The target is the bacterial Killer protein: MIKSFKHKGLRKFFETGSVSGIQPGHKQKLRIRLIALDTATCIEDMNTPGWRLHSLKGDRQGLWAIDVNRNWRIVFEFKDGNAYIVDYEDYH

The starting antibody Fv, with heavy (HC) and light (LC) chains each numbered sequentially: VH: EVQLVQSGAEVKKPGSSVKVSCKASGGEFRFSKHSWVRQAPGQGLEWMGGILPVLGLINYAQKFQGRVTITADESTSTAYMELSSLRSEDTAVYYCARAQNMPYYFDSWGQGTLVTVSS VL: NFMLTQPHSVSESPGKTVTISCTRSSGSSDSNGWYWYQQRPGSAPTTVIYRGDKRPSGVPDRFSGSIDSSSNSASLTISGLKTEDEADYYCQSPGQSYRDYVFGGGTKLTVL

Computed backbone of the complex, before any changes:
């Protein structure tokens, strides 16, 4: 279950459906990934083909990432069936 | 608006199984959580389990683990709940409920299906 | 595993305000974890509050929800009571895992 967000626009989208704080063209992909993240009970539930689930290294150790597209990803902490500090970033 | 239409009432003997259907019309089927909730006569609501078709994720309440099977057919927009090894205490109205996403809440409930278990 | 405790019944007069409490026995709650349902006699439940304090479209604004995280509890408040509000009310909170959704025992509201 998603417990907290770092990204305010993504939180508004999750809580209300408003696209004003996200890229509107990402609406469907973000919706699916957020539903998945809110539903997941273990990190392997996020291992969907094309999402390239992986852990981050270095300064971001302890975080997971999944792709939204070639340029954008969702980053989150996952612990005991819950997701924290969910973020949405351009990583290219 | 989403409408959920459930299969008709059933009378079952102890030890048998029942399969209740829930056909959704309108809205998105594969991206919605489809839950089953039962209510024994004069009693409260009890969550049995749910399915999220887009992920193939199926979850059961611990009380029903091993007796309940929940499935979905995307081609017909229909969710199913099968309860096996029926007992008299399984006599209840069985509801399907759909949660849309963003905002997430149960936005539709089926009319209920009465299942009576008697010898 | 946890329980949600509600008063068995409450009553109040038309035009008055009633508050129905729901207390979680263990574990931490959050603002995302509290839901309220209305069930009129002979009908399926309907959602009146989601995510602690939000109303679905079509639910009158006299229905409000609140959360007290320090007491691990939530409340449904109905102001300007009408006879049509006479129903059973259930709170719901998810467990620590996605797999376990828990309902309260229900509260019968009588409008006298």
């Amino acid at each position: 279950m998603i417990k907290s967000f770092k990204h305010k626009g993504l939180r508004k989208f999750f809580e209300t459906g408003s696209v004003s704080g996200i890229q509107p063209g990402h609406k469907q992909k973000l919706r699916i990934r957020l539903i998945a993240l809110d539903t997941a009970t273990c990190i392997e539930d996020m291992n969907t083909p094309g999402w390239r689930l992986h852990s981050l290294k270095g300064d971001r150790q302890g975080l997971w990432a999944i792709d939204v597209n070639r340029n954008w990803r969702i980053v989150f902490e996952f612990k005991d069936g819950n997701a924290y500090i969910v973020d949405y970033e351009d990583y290219h | 608006e989403v409408q959920l239409v459930q299969s008709g009432a059933e009378v079952k003997k102890p030890g048998s199984s029942v399969k209740v259907s829930c056909k959704a019309s309108g809205g998105e089927f594969r991206f919605s959580k489809h839950s089953w909730v039962r209510q024994a006569p004069g009693q409260g609501l009890e969550w049995m389990g749910g399915i999220l078709p887009v992920l193939g994720l199926i979850n059961y309440a611990q009380k029903f683990q091993g007796r309940v099977t929940i499935t979905a057919d995307e081609s017909t927009s229909t969710a199913y709940m099968e309860l096996s090894s029926l007992r008299s205490e399984d006599t209840a109205v069985y509801y399907c409920a759909r949660a849309q996403n963003m905002p997430y809440y149960f936005d539709s409930w089926g009319q209920g299906t009465l299942v009576t278990v008697s010898s | 595993n946890f329980m949600l405790t509600q008063p068995h019944s409450v009553s109040e007069s038309p035009g008055k305000t009633v508050t129905i409490s729901c207390t979680r026995s263990s574990g931490s709650s959050d603002s995302n974890g509290w839901y309220w349902y209305q069930q009129r006699p002979g009908s399926a439940p309907t959602t009146v509050i989601y995510r602690g304090d939000k109303r679905p479209s079509g639910v009158p604004d006299r229905f409000s929800g609140s959360i007290d995280s320090s007491s691990n509890s939530a409340s449904l408040t109905i102001s300007g009571l009408k006879t049509e509000d006479e129903a059973d009310y259930y709170c719901q909170s998810p467990g620590q895992s996605y797999r376990d959704y828990v309902f309260g025992g229900g509260t019968k509201l009588t409008v006298l």

All structures and binding effects here were computed, and nothing was measured.

## Mutant 1

The mutations were HC L57->R, HC M102->Y and LC Y98->T. HC L57 lay against target T39 and D45, HC M102 sat among target F13, F14, R31 and L34, and LC Y98 grazed target D38. Between this mutant and the reference (the best design so far, here the start), neither was predicted to bind better.

HC R57 hydrogen-bonded to target T39 and the backbone of A36 and D45, while HC Y102 traded target F13 and L34 for E15, T16 and G17. Polar gains may have offset lost hydrophobic packing.

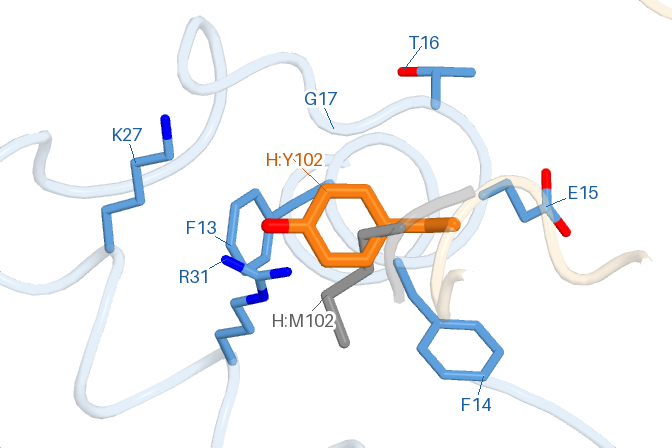
HC M102->Y, with the old side chain gray, the new one orange and target residues, including F13, F14 and R31, blue. In every panel, a dashed line is a polar contact in that particular model; the discussion ignores those that don't recur across predictions.

## Mutant 2

HC N101->Y changed a residue resting on target I35, and HC M102->L changed the methionine beside target F14. The predicted effect on binding was essentially nil, so the reference stayed.

The pose shifted. HC Y101 only brushed target F14 and D38, but HC L102 packed against target F14, R31 and I35, suggesting that leucine could stand in for methionine.

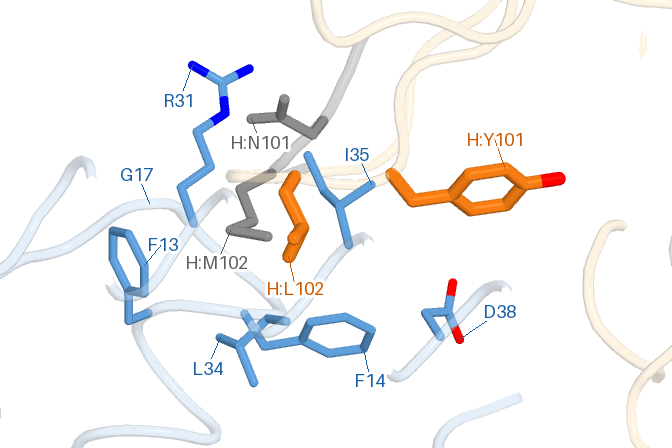
HC M102->L and HC N101->Y near target F14, R31, I35 and D38.

## Mutant 3

HC L55->F, HC L57->A and HC M102->W replaced side chains touching target A36, T39 and D45, and the F14 patch, respectively. Predicted affinity worsened sharply.

No reliable pose emerged, so contacts could not explain the loss. The larger rings may have crowded the interface while alanine gave up packing.

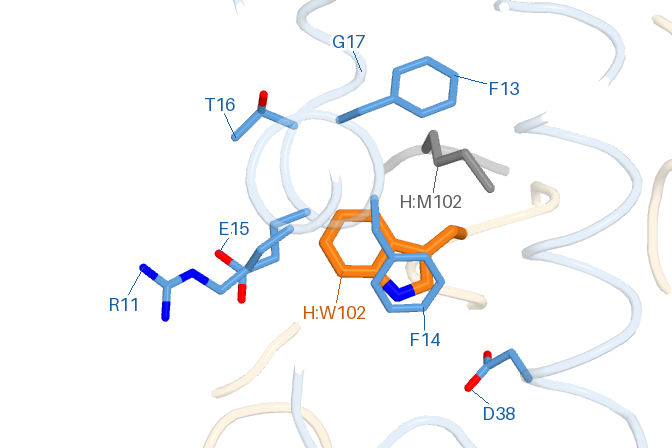
HC M102->W overlaid on the reference pose, near target F13, F14 and E15.

## Mutant 4

This mutant combined HC L57->N, LC R51->N and LC Y98->F. HC L57 had met target T39 and D45, LC R51 target E15, and LC Y98 the edge of target D38. The new sequence was predicted to bind more loosely.

Its placement was uncertain. Losing a positive charge near an acidic target residue was one plausible cause.

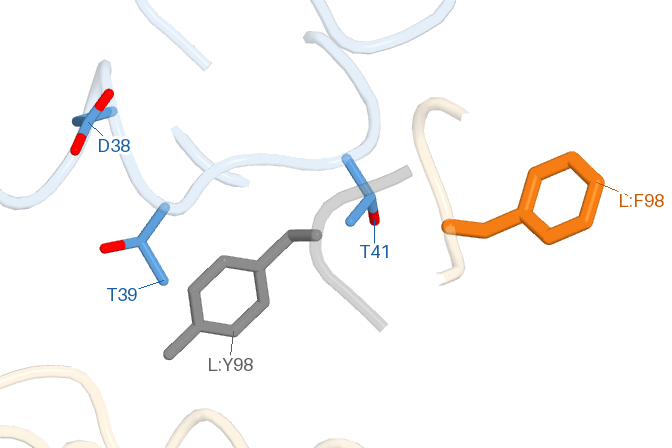
LC Y98->F overlaid on the reference pose, near target D38, T39 and T41.

## Mutant 5

HC E28->G came with HC N101->L and LC Y98->H. In that order, the old residues salt-bridged target R31, leaned on I35 and skimmed D38. The combination was likely a wash for predicted binding.

The salt bridge vanished, but HC L101 packed against target R31 and I35, HC Y104 reached target I35, and LC H98 met target M1. The added packing may have paid for the lost charge pair.

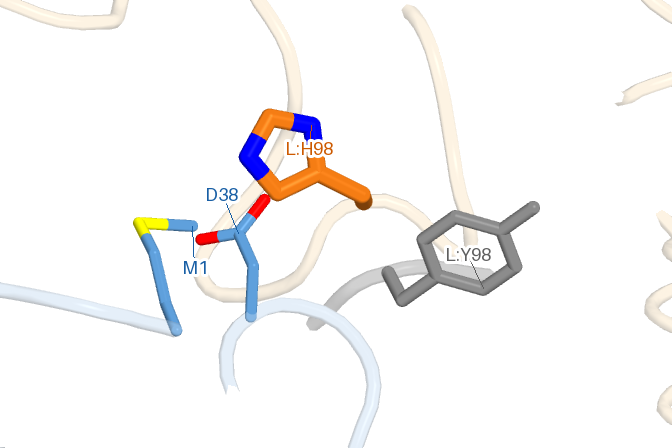
LC Y98->H near target M1 and D38, with the reference overlaid on the mutant's pose.

## Mutant 6

Next came HC V54->L, HC L57->Y and LC R51->P. HC V54 had grazed target I32, HC L57 had touched target T39 and D45, and LC R51 target E15. Of the two designs, the better predicted binder was the reference.

The mutant could not be placed reliably. As in mutant 4, losing LC R51 may have mattered, and proline could also have strained that loop.

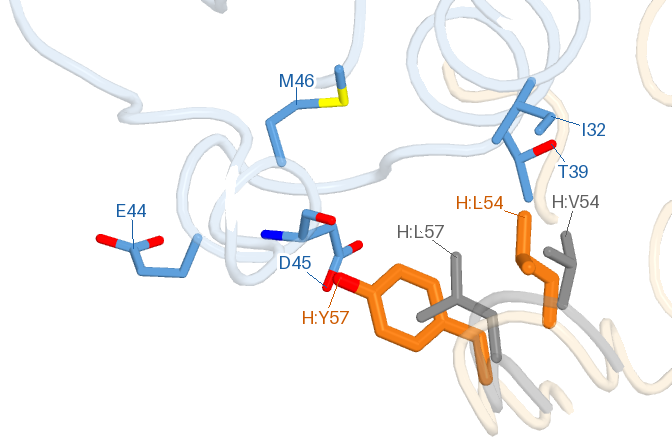
HC L57->Y and HC V54->L overlaid on the reference pose, near target I32, T39 and D45.

## Mutant 7

HC E28->D shortened the salt-bridge partner of target R31, and LC Q96->H changed a residue with no lasting target contact. The pair improved predicted binding, and this mutant became the reference.

HC D28 kept the bridge, while LC H96 still made no stable contact. HC F31 gained target I35, HC L55 gained target T39, and the HC M102 backbone hydrogen-bonded to target R31, although HC N101 left target I35. The shorter acid may have seated the loops better, but neither mutation was tested alone.

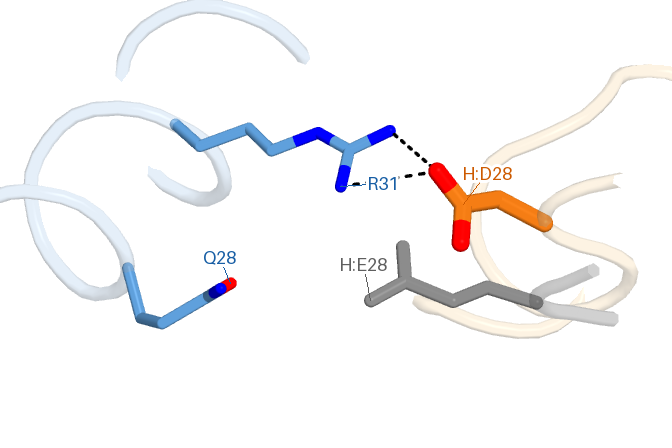
HC E28->D with target Q28 and R31.

## Mutant 8

The mutations were HC F31->T, LC D30->K and LC G33->S. HC F31 had covered target R31, I32 and I35, LC D30 had salt-bridged target K3, and LC G33 had brushed target M1. Predicted affinity worsened.

In a shifted pose, HC T31 hydrogen-bonded to target R31 and kept I32 but lost I35. Neither new LC residue held a contact. Both the smaller hydrophobic surface and a positive charge near target K3 probably hurt.

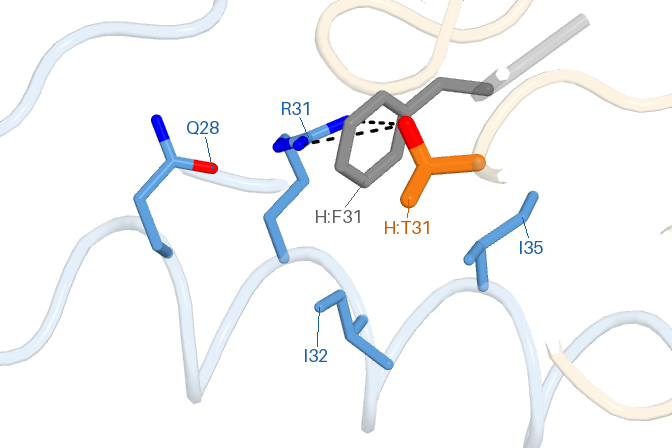
HC F31->T with target Q28, R31, I32 and I35.

## Mutant 9

This one carried HC L52->I, HC Q100->I and LC N32->D. HC L52 had lightly touched target I35 and T39, HC Q100 had grazed target R31, and LC N32 had rested on target M1. The sequence was predicted to bind less tightly.

HC I52 behaved like the leucine, but the other two disengaged. HC M102 also lost target L34 and its backbone hydrogen bond to target R31, so the change at HC 100 may have disturbed CDR-H3.

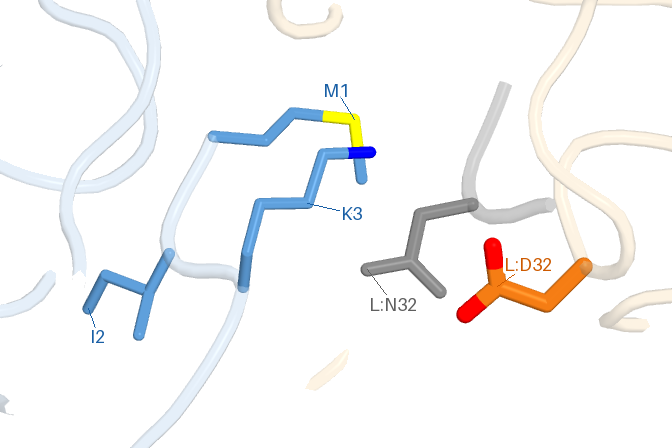
LC N32->D with target M1, I2 and K3.

## Mutant 10

HC L52->Y and HC L57->Q were joined by LC R51->N. Both leucines had skimmed target T39, with HC L52 also near target I35, and in this reference LC R51 salt-bridged target D38. The set was likely a setback for predicted binding.

Both new HC residues packed more closely, but the pose moved, LC N51 only grazed target E15, and HC M102 left target F13. Removing LC R51 had again accompanied a loss, though always alongside a change at HC 57.

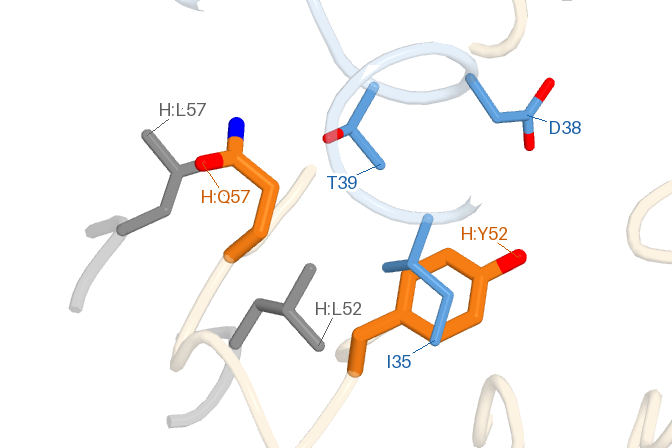
HC L52->Y and HC L57->Q with target I35, D38 and T39.

## Mutant 11

Here HC L57->Q came with HC N101->L and LC Y98->I. HC L57 had brushed target T39, HC N101 had grazed target F14 and D38, and LC Y98 had lain on target T41. Of the two designs, the mutant was the better predicted binder, and it became the reference.

HC Q57 hydrogen-bonded to target T39, LC I98 packed against that same threonine, and HC L101 and M102 both closed on target I35. Better burial of this hydrophobic helix residue plausibly contributed.

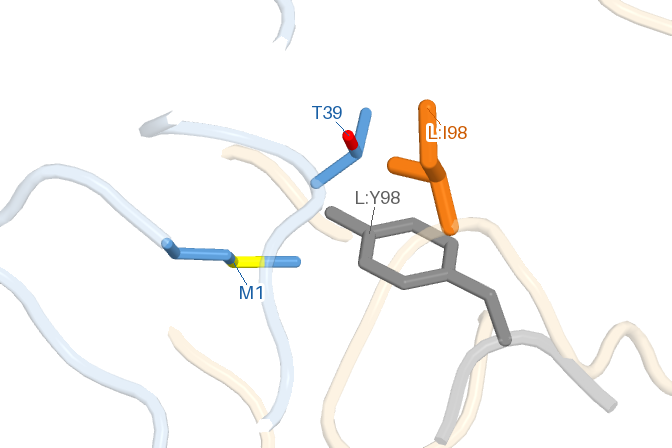
LC Y98->I near target M1 and T39, with the previous reference overlaid on the mutant's pose.

## Mutant 12

HC F31->M, HC L101->N and LC H96->R changed two residues covering target I35 and a histidine that now hydrogen-bonded to the target D80 backbone. Together they greatly reduced predicted binding.

HC M31 and LC R96 kept their predecessors' partners, while HC N101 left target I35 to hydrogen-bond with D38. Uncovering I35 and losing the aromatic ring may both have cost something, but the contacts hardly explained so large a drop.

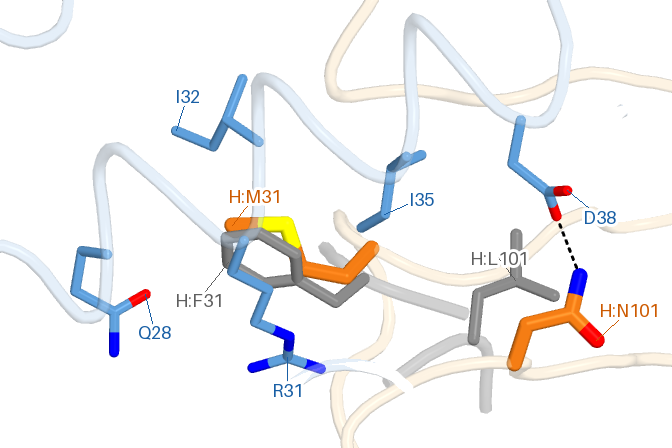
HC F31->M and HC L101->N with target R31, I32, I35 and D38.

## Mutant 13

The mutations were HC M102->V, HC Y104->R and LC S29->I. HC M102 had touched target F13, F14, R31, L34 and I35, HC Y104 had grazed target D38, and LC S29 had no stable partner. Predicted affinity improved, making this the new reference.

HC V102 kept all those partners but F13, along with the backbone hydrogen bond, and HC R104 salt-bridged target D38. LC I29 stayed unengaged, while HC V54 gained target I35 and LC I98 gained target M1 and D38. The new charge pair and closer packing probably helped, though no mutation was isolated.

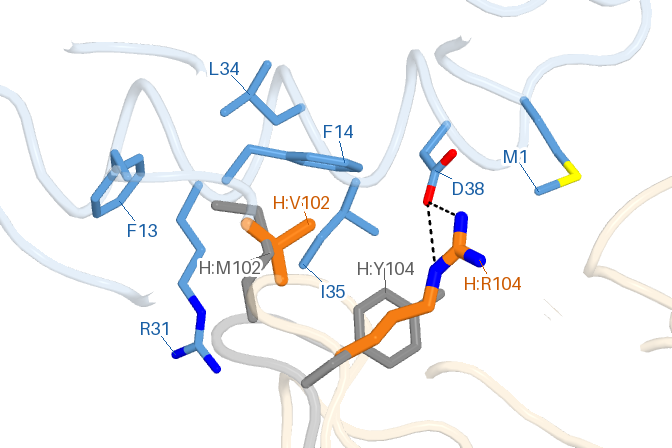
HC M102->V and HC Y104->R with target F14, R31, L34, I35 and D38.

## Mutant 14

HC F31->Q, HC L55->S and HC V102->Y each replaced a residue touching target I35 and its helix neighbors. This sequence was predicted to bind far more loosely.

There was no trustworthy pose to inspect. Tyrosine at HC 102 had been tolerated in mutant 1, so the two polar substitutions over a hydrophobic surface seemed likelier causes, although the ring might have fitted worse in this background.

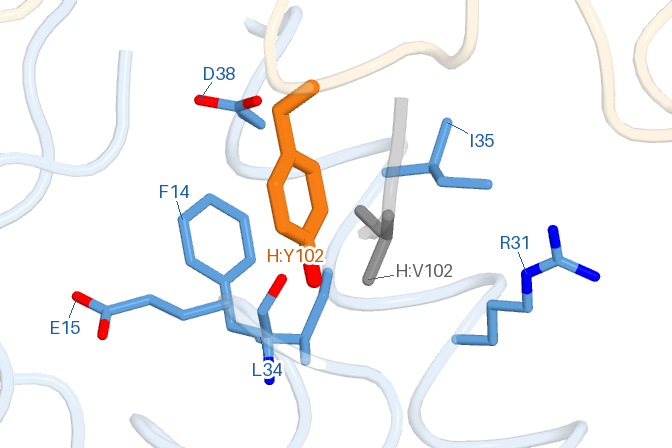
HC V102->Y overlaid on the reference pose, near target F14, R31, L34 and I35.

## Mutant 15

HC L52->I altered a contact with target I35, and HC Y105->S removed a ring that skimmed target T16. The pair was predicted to be a wash and was not kept.

HC I52 only brushed target I35 and T39, HC S105 held no contact, and HC Q57 lost its hydrogen bond. New packing between HC V54 and target I32 may have compensated.

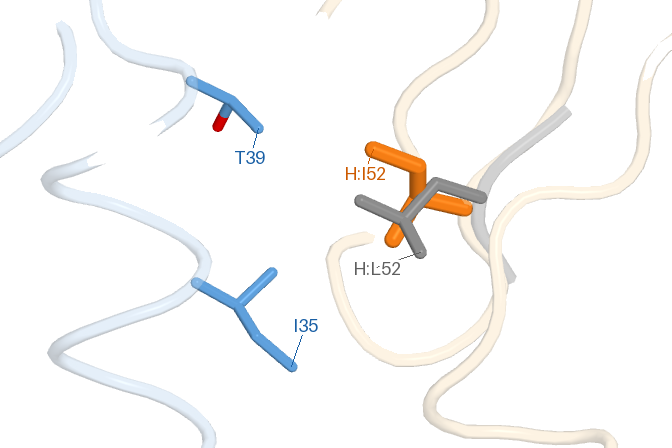
HC L52->I with target I35 and T39.

## Mutant 16

HC Q57->L and LC N32->D replaced a hydrogen-bond partner of target T39 and a residue grazing target M1. Neither design was the better predicted binder, so the reference stayed.

HC L57 barely reached target T39, and LC D32 had no lasting contact. The hydrogen bond therefore seemed dispensable, which suggested that mutant 11 owed more to its other mutations.

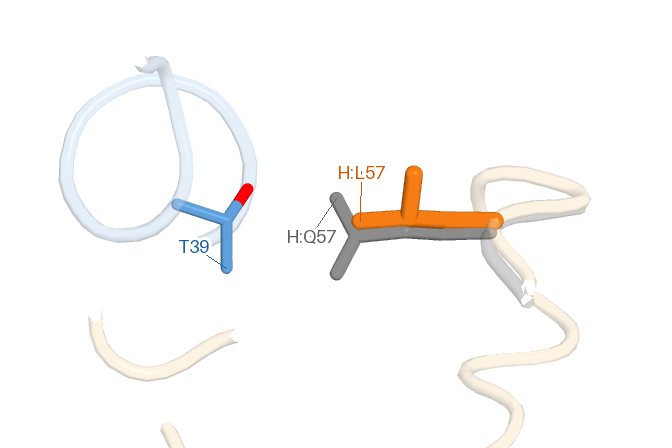
HC Q57->L with target T39.

## Mutant 17

HC L52->I, at the contact with target I35, was paired with LC S31->D, where serine had no stable partner. Predicted binding was about as tight as before, and the reference was retained.

The HC contacts changed as in mutant 15, and LC D31 merely grazed target K3. With HC L52->I and LC N32->D both tolerated in this background, HC Q100->I became the main suspect in mutant 9.

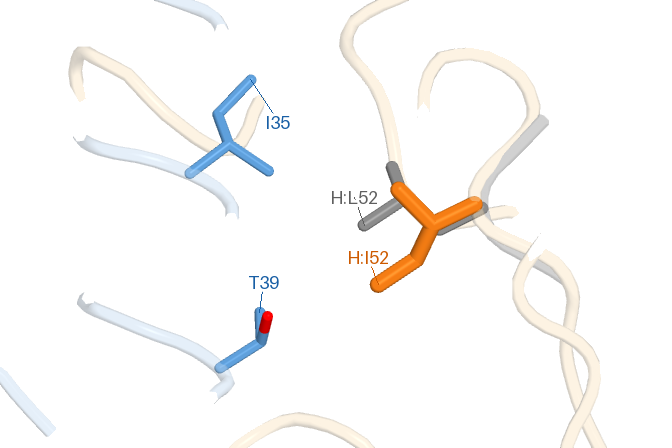
HC L52->I beside target I35 and T39.

## The best design and what the target wants

Mutant 13 was the overall best, predicted to bind far better than the start. It carried HC E28->D, L57->Q, N101->L, M102->V and Y104->R, plus LC S29->I, Q96->H and Y98->I.

Its sequence: VH: EVQLVQSGAEVKKPGSSVKVSCKASGGDFRFSKHSWVRQAPGQGLEWMGGILPVLGQINYAQKFQGRVTITADESTSTAYMELSSLRSEDTAVYYCARAQLVPRYFDSWGQGTLVTVSS VL: NFMLTQPHSVSESPGKTVTISCTRSSGSIDSNGWYWYQQRPGSAPTTVIYRGDKRPSGVPDRFSGSIDSSSNSASLTISGLKTEDEADYYCQSPGHSIRDYVFGGGTKLTVL

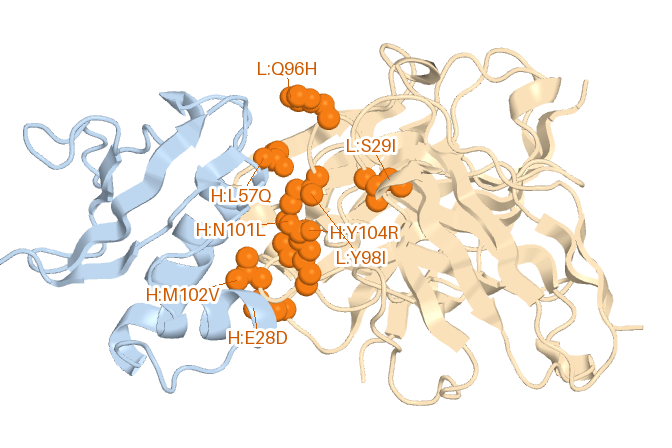
The final complex, with the target pale blue, the binder pale orange and side chains that differ from the start as orange spheres.

The predictions favored a hydrophobic cover over target I35 and its helix neighbors, built from aromatic HC F31 and aliphatic HC L52, V54, L55 and L101. A compact aliphatic residue suited HC 102, packing against target F14 and L34 while its backbone hydrogen-bonded to target R31. LC I98 extended the packing to target M1, D38 and T39.

Around that core, they favored complementary charges: acidic HC D28 and LC D30 against target R31 and K3, and basic HC R104 and LC R99 against target D38 and D45. HC 57 was forgiving, accepting leucine, glutamine or arginine.

The warnings all came from combined mutations. The predictions disfavored replacing HC F31 or L55, returning HC L101 to asparagine, putting tryptophan at HC 102, reversing the charge of LC D30, and removing LC R51 or HC Q100.